Designing a Minibinder for a YozE SAM-like Domain

A protein surface that mixes oily and polar side chains poses a chemical problem: a partner must cover the nonpolar groups without stripping the polar ones of water and giving nothing in return. The site considered here, on the YozE SAM-like domain-containing protein from Virgibacillus, is such a surface, with leucines and aromatic rings lying among lysines, arginines and hydroxyl groups.

Target sequence: MVIKNSATLSRDYFQSYFKLRMNTLGCSLDEARDQTYEKFFGENEERFGKATYVHFLEAYEEMSEEIDKR

Starting binder, 90 residues: GDEELYFESYDDIKVELSELLPDEISAEAFAELFEAILEAKDPEKREQYAGQLMELVKSLVSEFDGDDPEKAEKLARLFRKIERLIKRSH

Predicted complex (target, then binder):
């Protein structure tokens, strides 16, 4: 059964989430990604639906590209 | 007055988040951000970060509104409490 009744989080949500973690906790983007993965997806990448995991990956890739280009 | 408000407010919020979110891991993630915002020294950044936290919460509340509106309402009330605590900590 699809777990649609849990939150479906957007790419913008994860970008904002990463920015907030980096700003408040002083961690790197890679650290924010790893910590977020463990907290949200560590046991099951589809916990919040496949789309949510894809949005998480897209958010990381987009921000990683922006940081590299600085 | 204000002694130990920091610890009691943090614990209360973590417990309420864990009751409303799918699991404790998500509640812990938000509790960590809340604590870090309260410890920020710059009031303008603290206000900015509080606004960013409230925007993240709004997306969570909107996801529950269609399936479980009572849970969505409880989340909204909890995050209004969080916003007040952050603003009072200046």
């Amino acid at each position: 059964m699809v777990i649609k009744n849990s939150a479906t989080l957007s790419r913008d949500y994860f970008q904002s989430y990463f920015k907030l973690r980096m700003n408040t906790l002083g961690c790197s983007l890679d650290e924010a990604r790893d910590q977020t993965y463990e907290k949200f997806f560590g046991e099951n990448e589809e916990r919040f639906g496949k789309a949510t995991y894809v949005h998480f990956l897209e958010a990381y890739e987009e921000m990683s590209e922006e940081i590299d280009k600085r | 007055g204000d002694e130990e408000l920091y610890f009691e407010s943090y614990d209360d919020i973590k417990v309420e988040l864990s009751e409303l979110l799918p699991d404790e891991i998500s509640a812990e993630a938000f509790a960590e951000l809340f604590e870090a915002i309260l410890e920020a020294k710059d009031p303008e950044k603290r206000e900015q970060y509080a606004g960013q936290l409230m925007e993240l919460v709004k997306s969570l509340v909107s996801e529950f509104d269609g399936d479980d509106p009572e849970k969505a309402e409880k989340l909204a009330r909890l995050f209004r409490k969080i916003e007040r605590l952050i603003k009072r900590s200046h």

All structures and binding outcomes below come from a structure prediction model, and none is measured. Each design is made from, and compared with, the best one so far, called the reference. Residues belong to the binder unless marked as the target's.

Design 1. A29S/A36V replaces two alanines in helix 2 of the starting binder, which the model cannot place reliably on the target. Predicted binding is greatly improved, and this design becomes the reference. V36 rests against target T24 and L25, while S29 grazes target Y17, R21 and K39. Valine plausibly supplies nonpolar surface and serine a small group suited to polar neighbours, but their contributions cannot be separated.

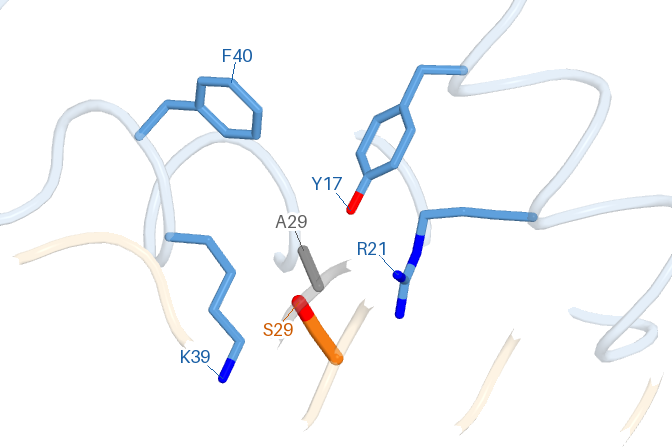
A29S near target Y17, R21, K39 and F40, with the old side chain gray, the new one orange and target residues blue. The close-ups each come from a single predicted structure, whose polar contacts are dashed; only those that persist from model to model count as bonds in the text.

Design 2. L53F/E63S alters helix 3, where L53 brushes target L20 and E63 lies against target A7 and L9. Predicted affinity falls, and the reference stands. The larger F53 still only brushes target L20, and S63 makes faint contact with target S6, A7 and L9. Shortening residue 63 may cost packing, although either change could be responsible.

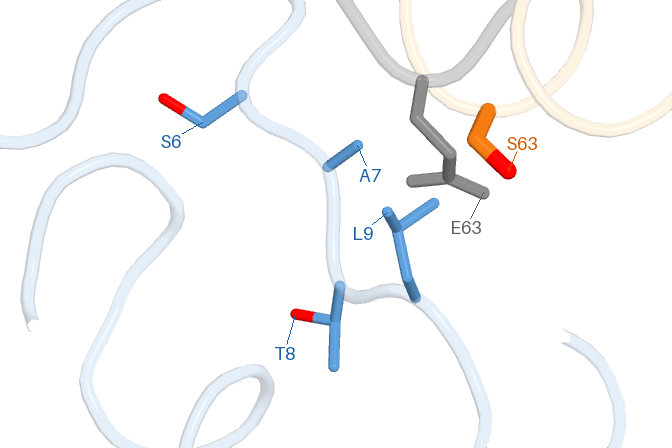
E63S beside target S6, A7, T8 and L9.

Design 3. S59A removes a hydroxyl from a helix 3 residue that sits against target Y13. The design ranks lower. A59 meets target D12 and Y13, but the binder shifts. Despite some new contacts, F30 leaves target Y17, Y49 leaves target L20, and the L56 backbone loses its hydrogen bond to target Y13. Serine may help set the helix's position beside this partly polar patch.

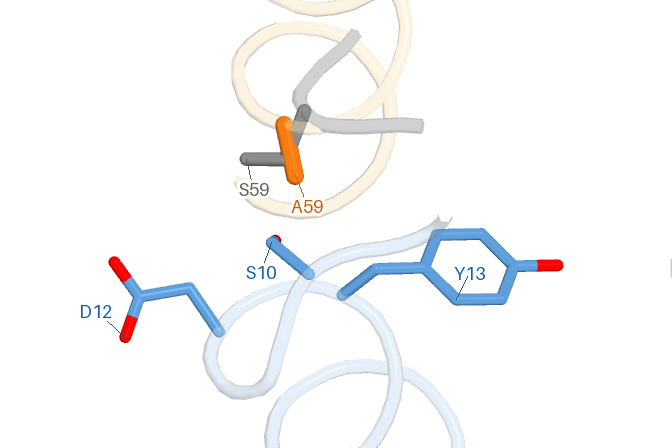
S59A near target S10, D12 and Y13, with the old binder superimposed on the new pose.

Design 4. I37Q/E63W changes I37, which contacts target T24 from helix 2, and E63, beside target A7 and L9. Predicted binding is sharply reduced, and no reliable placement remains. Glutamine makes a nonpolar contact polar, and tryptophan may crowd the target loop; either could upset the fit.

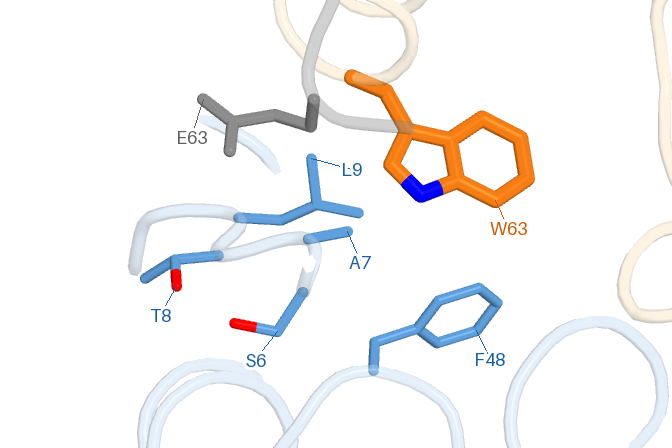
E63W near target S6, A7, T8, L9 and F48, with the variant overlaid on the earlier design's pose.

Design 5. V36Y/E63S replaces the valine against target T24 and L25 and the glutamate against target A7 and L9. Predicted affinity falls steeply, and the binder's position becomes uncertain. Design 2 keeps a defined pose with E63S, so suspicion rests on the tyrosine, which may be too bulky here, or on the combination.

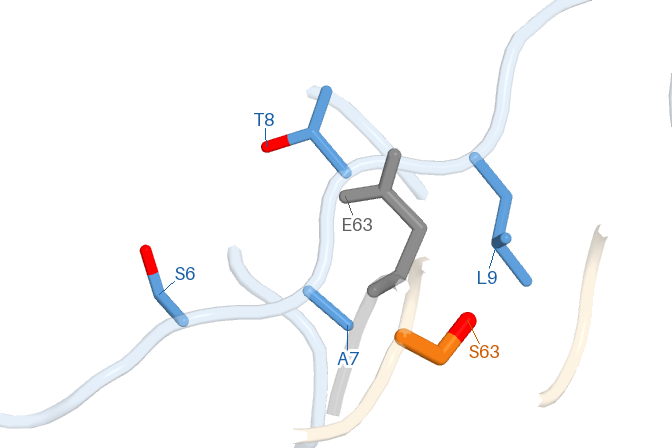
E63S near target S6, A7, T8 and L9, with the variant overlaid on the earlier design's pose.

Design 6. E19K/S26L reverses a charge in helix 1, where E19 has no lasting target contact, and enlarges S26 in helix 2, which grazes target K39. Together the changes are expected to hurt, and the reference is kept. K19 makes no lasting contact either, while L26 reaches target L9, F40 and F48. S29 and Y49 gain contacts, but F30 loses target Y17, L33 loses target L25, and the L56 hydrogen bond disappears. Those losses may outweigh the gains.

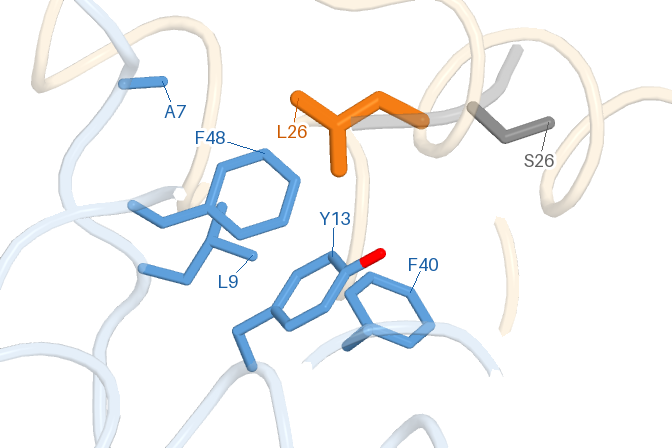
S26L among target A7, L9, Y13, F40 and F48, with the old binder superimposed on the new pose.

Design 7. I25W/L56V changes I25 in helix 2, lightly touching target K39 and F40, and L56 in helix 3. L56 lies against target Y13, S16, Y17 and L20, and its backbone hydrogen-bonds to target Y13. The design ranks far lower and cannot be docked with confidence. Valine may be too short for that broad contact, or tryptophan too large for its place.

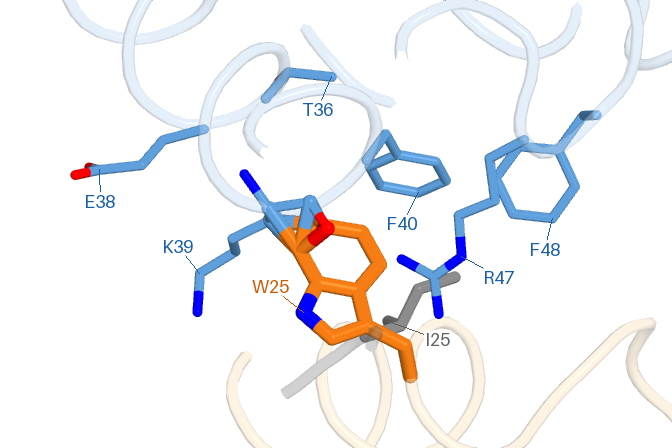
I25W near target T36, E38, K39, F40, R47 and F48.

Design 8. L60I exchanges a helix 3 leucine that contacts target L9 for its isomer. Predicted binding is reduced. I60 meets target Y13 instead, V36 loses target T24, E63 loses target L9, and the L56 hydrogen bond is gone. Isoleucine branches closer to the backbone, so the likely cause is shape rather than size.

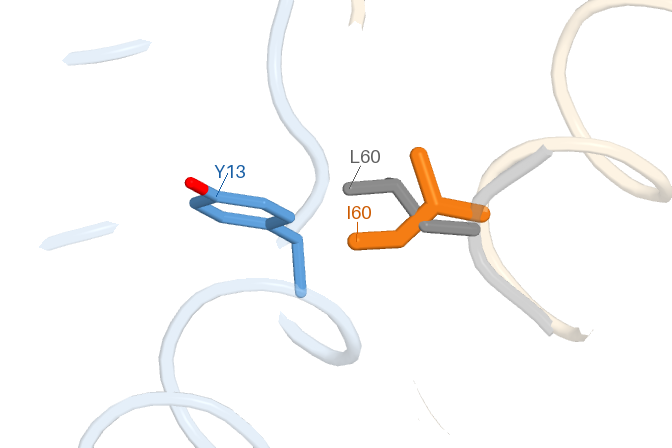
L60I beside target Y13, with the old binder superimposed on the new pose.

Design 9. L56A trims the leucine that spans target Y13, S16, Y17 and L20. Predicted affinity drops sharply. A56 only skims target Y13 and S16, and the backbone hydrogen bond is lost. L60 gains target Y13, but S59 loses it and Y49 loses target L20. This single change suggests that the leucine is an anchor whose bulk also keeps its neighbours seated.

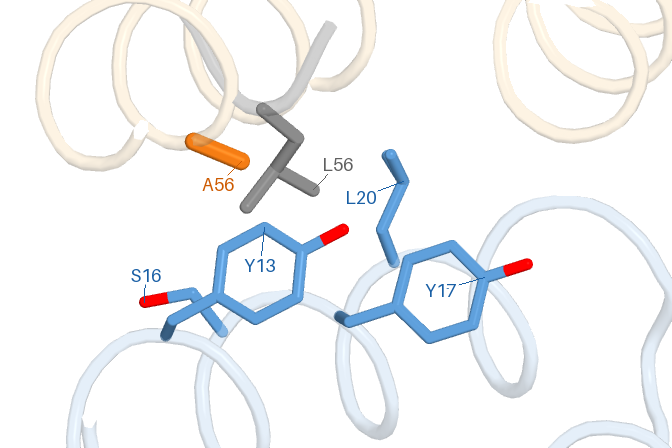
L56A facing target Y13, S16, Y17 and L20.

Design 10. E24K/F64Y changes E24 in helix 2, which has no lasting target contact, and F64 in helix 3, which lies against target A7 and F48. Predicted binding is greatly reduced. K24 stays clear of the target, and Y64 keeps target A7 but loses target F48. F30 gains target Y13, while the L56 hydrogen bond and the E63 contact with target L9 are lost. A hydroxyl may fit poorly in this nonpolar spot, though the charge reversal could also matter.

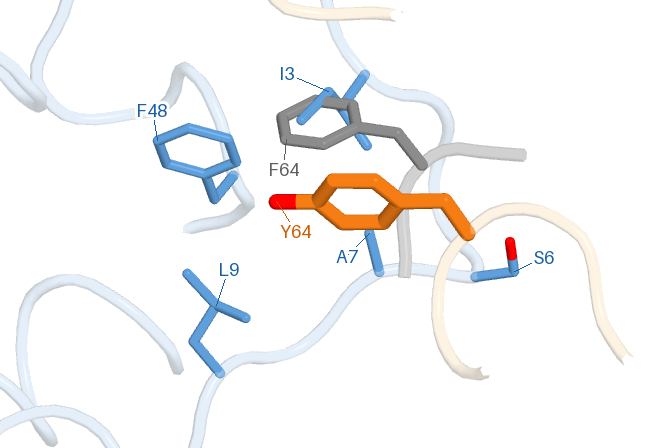
F64Y near target I3, S6, A7, L9 and F48.

Design 11. S26L alone replaces the serine that grazes target K39. Predicted affinity rises, and this design becomes the reference. L26 nestles against target K39, F40 and F48, and D23 gains contact with target R47. Leucine probably covers the two rings and the lysine's hydrocarbon stem as serine cannot. Design 6 differs only by E19K, which therefore appears harmful in that setting, despite making no lasting contact itself.

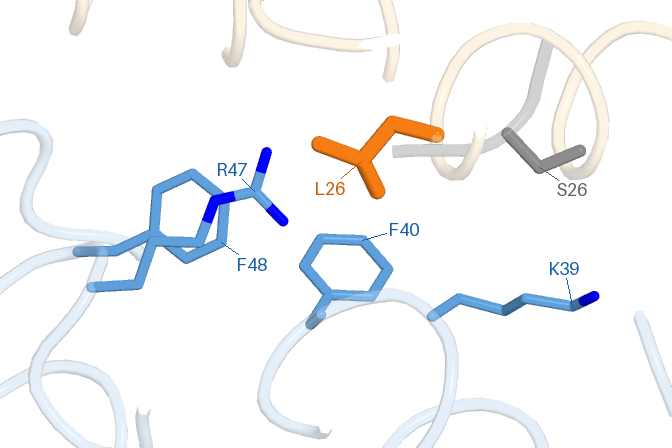
S26L against target K39, F40, R47 and F48.

Design 12. V36G/A40R removes the side chain against target T24 and L25 and lengthens A40, a loop residue without lasting target contact. Predicted binding is essentially unchanged, so design 11 remains the reference. G36 keeps only faint contact, and R40 brushes target N23 and T24. L33 and L56 gain contact with target L20, while D23 loses target R47. Gains may offset losses, or valine may simply be dispensable here.

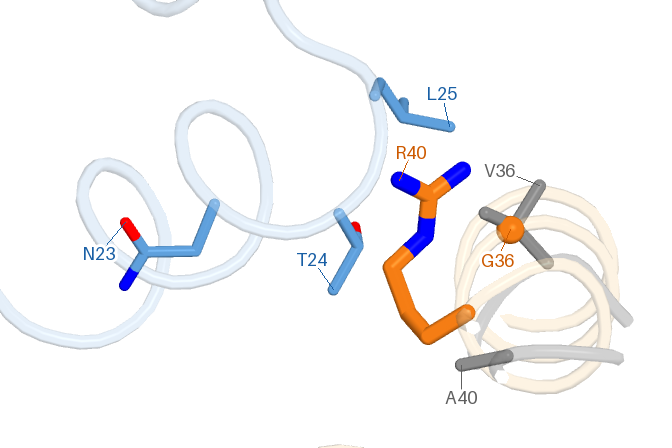
V36G/A40R near target N23, T24 and L25.

Design 13. I25D/E63M changes I25, now against target K39, and E63, which now lies along target A7, T8 and L9 and hydrogen-bonds to the backbone of target T8. The design ranks far lower. M63 keeps the packing but not the hydrogen bond. D25 forms a salt bridge with target R47, and E28 another with target K39, yet the binder shifts, L26 leaves target F48, and S29 loses a hydrogen bond to target Y17. Exposed charge pairs apparently do not repay these losses.

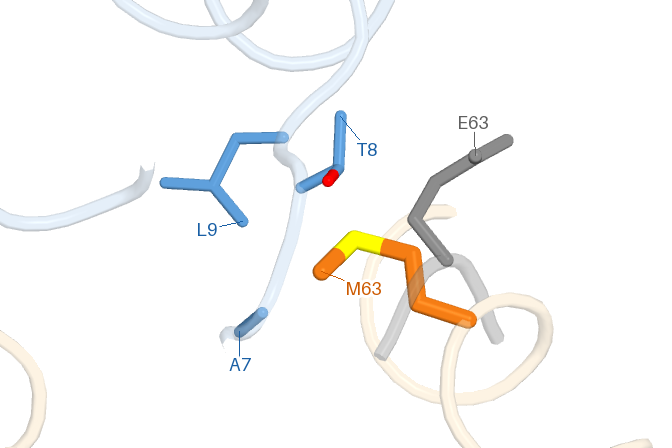
E63M beside target A7, T8 and L9, with the old binder superimposed on the new pose.

Design 14. P22L/L53K replaces a loop proline that skims target R47 and F48 and the leucine resting on target L20. Predicted affinity falls steeply, leaving no trustworthy pose. Removing proline may loosen the loop, and lysine puts a charge beside a hydrocarbon side chain; either might account for the result.

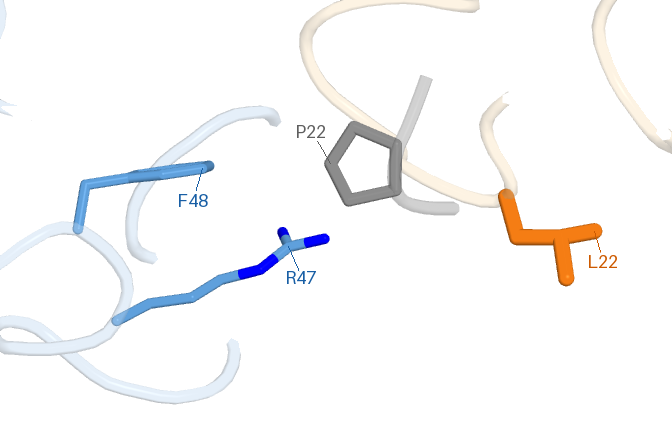
P22L near target R47 and F48, with the variant overlaid on the earlier design's pose.

Design 15. P22G/E63R changes the same proline, near target R47 and F48, and the glutamate bonded to the backbone of target T8. The pair is expected to hurt greatly. G22 has no lasting contact, while R63 hydrogen-bonds to the backbone of target S6 and T8. E32 gains salt bridges with target R21 and K39, but D23 loses target R47, F30 loses target F40, and the L56 hydrogen bond breaks. Again, added polar contacts seem not to compensate, and glycine may make the loop too flexible.

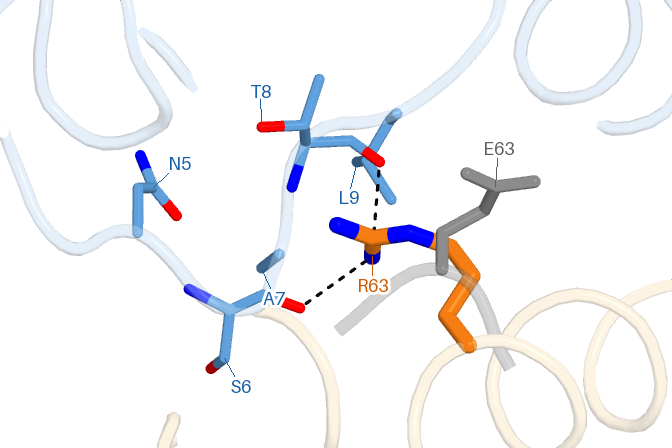
E63R near target N5, S6, A7, T8 and L9, with the old binder superimposed on the new pose.

Design 16. L53M/E63G changes the leucine on target L20 and the glutamate along target A7, T8 and L9. Predicted binding is strongly reduced. M53 only grazes target L20, and G63 has no lasting contact. The binder shifts, with D23 and I25 gaining contacts as S29 and F30 lose theirs with target Y17. Both changes thin the interface, and glycine may also destabilize helix 3.

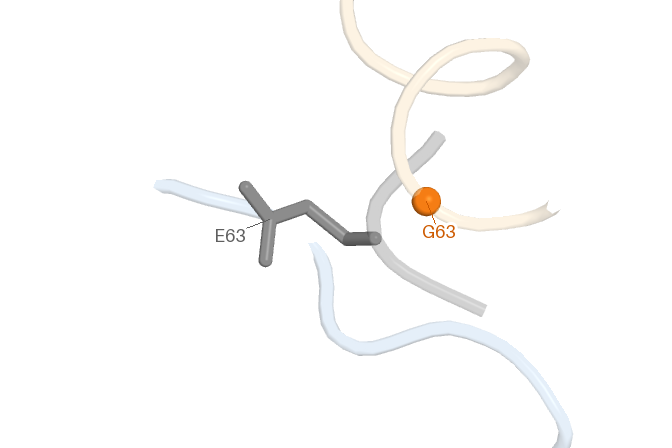
E63G, with the old binder superimposed on the new pose and no target residue close enough to draw.

Design 17. A40R/P43K changes the loop alanine and a proline early in helix 3, neither in lasting contact with the target. Predicted binding is improved, and this design becomes the reference. R40 lightly touches target N23 and T24, while K43 makes no lasting contact. So little new contact does not explain the gain. Added positive charge or an altered start to the helix could contribute, and neither change is tested alone.

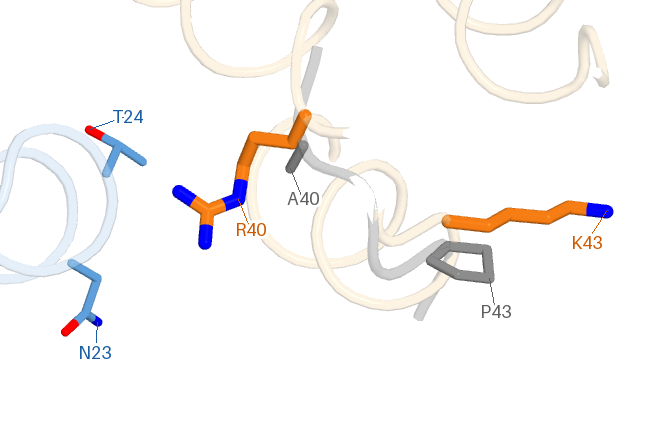
A40R/P43K, with target N23 and T24.

Design 18. A31V/E39K changes two helix 2 residues that have no lasting target contact. The design ranks lower and is set aside. Neither new side chain engages the target, yet the binder shifts. D23 and I25 gain contacts, while P22 loses target F48, L26 loses target K39, and S29 loses its hydrogen bond to target Y17. The effect is presumably indirect, perhaps because valine suits a helix less well than alanine does.

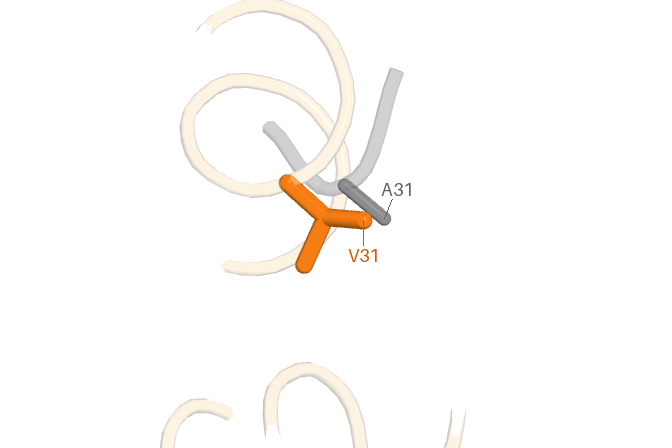
A31V, with no target residue close enough to draw.

The best overall is design 17, which carries S26L/A29S/A36V/A40R/P43K. It ranks far above the starting binder in predicted binding, and its interface is modelled with confidence.

Final sequence: GDEELYFESYDDIKVELSELLPDEILAESFAELFEVILERKDKEKREQYAGQLMELVKSLVSEFDGDDPEKAEKLARLFRKIERLIKRSH

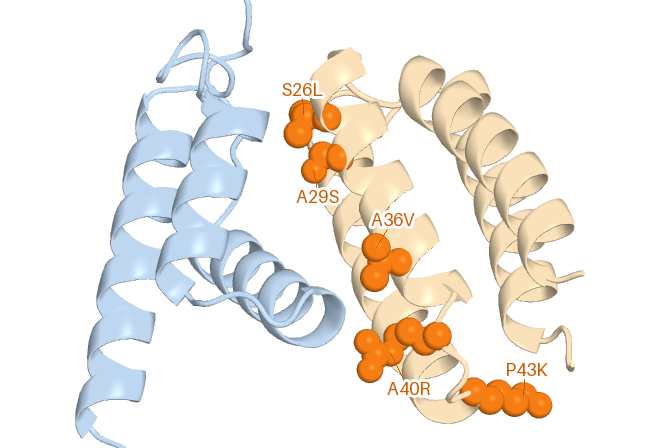
The final complex, with the target pale blue, the binder pale orange and side chains that differ from the start as orange spheres.

For this target, the predictions favor well-fitted nonpolar side chains on helices 2 and 3. Single changes give the clearest evidence: leucine at 56 against target Y13, S16 and Y17, leucine at 26 against target K39, F40 and F48, and leucine rather than isoleucine at 60, by target L9 and F40. F30 and L33 cover target Y17, Y49 and L53 meet target L20, V36 and I37 meet target T24, and F64 lies against target A7, L9 and F48.

Among polar groups, the predictions favor serine over alanine at 59, beside target Y13. The best design also has S29 hydrogen-bonded to target Y17, E63 to the backbone of target T8, and D23 paired with target R47, and it carries R40 and K43 together. Every design that replaces P22, L53 or E63 ranks lower, although always with a second change present.

The predictions argue against shrinking L56 and, less certainly, against large aromatics at 25, 36 or 63, a hydroxyl at 64, and trading close packing for salt bridges. Positions away from the interface also need care, since every design with a glutamate-to-lysine change at 19, 24 or 39 ranks below its reference.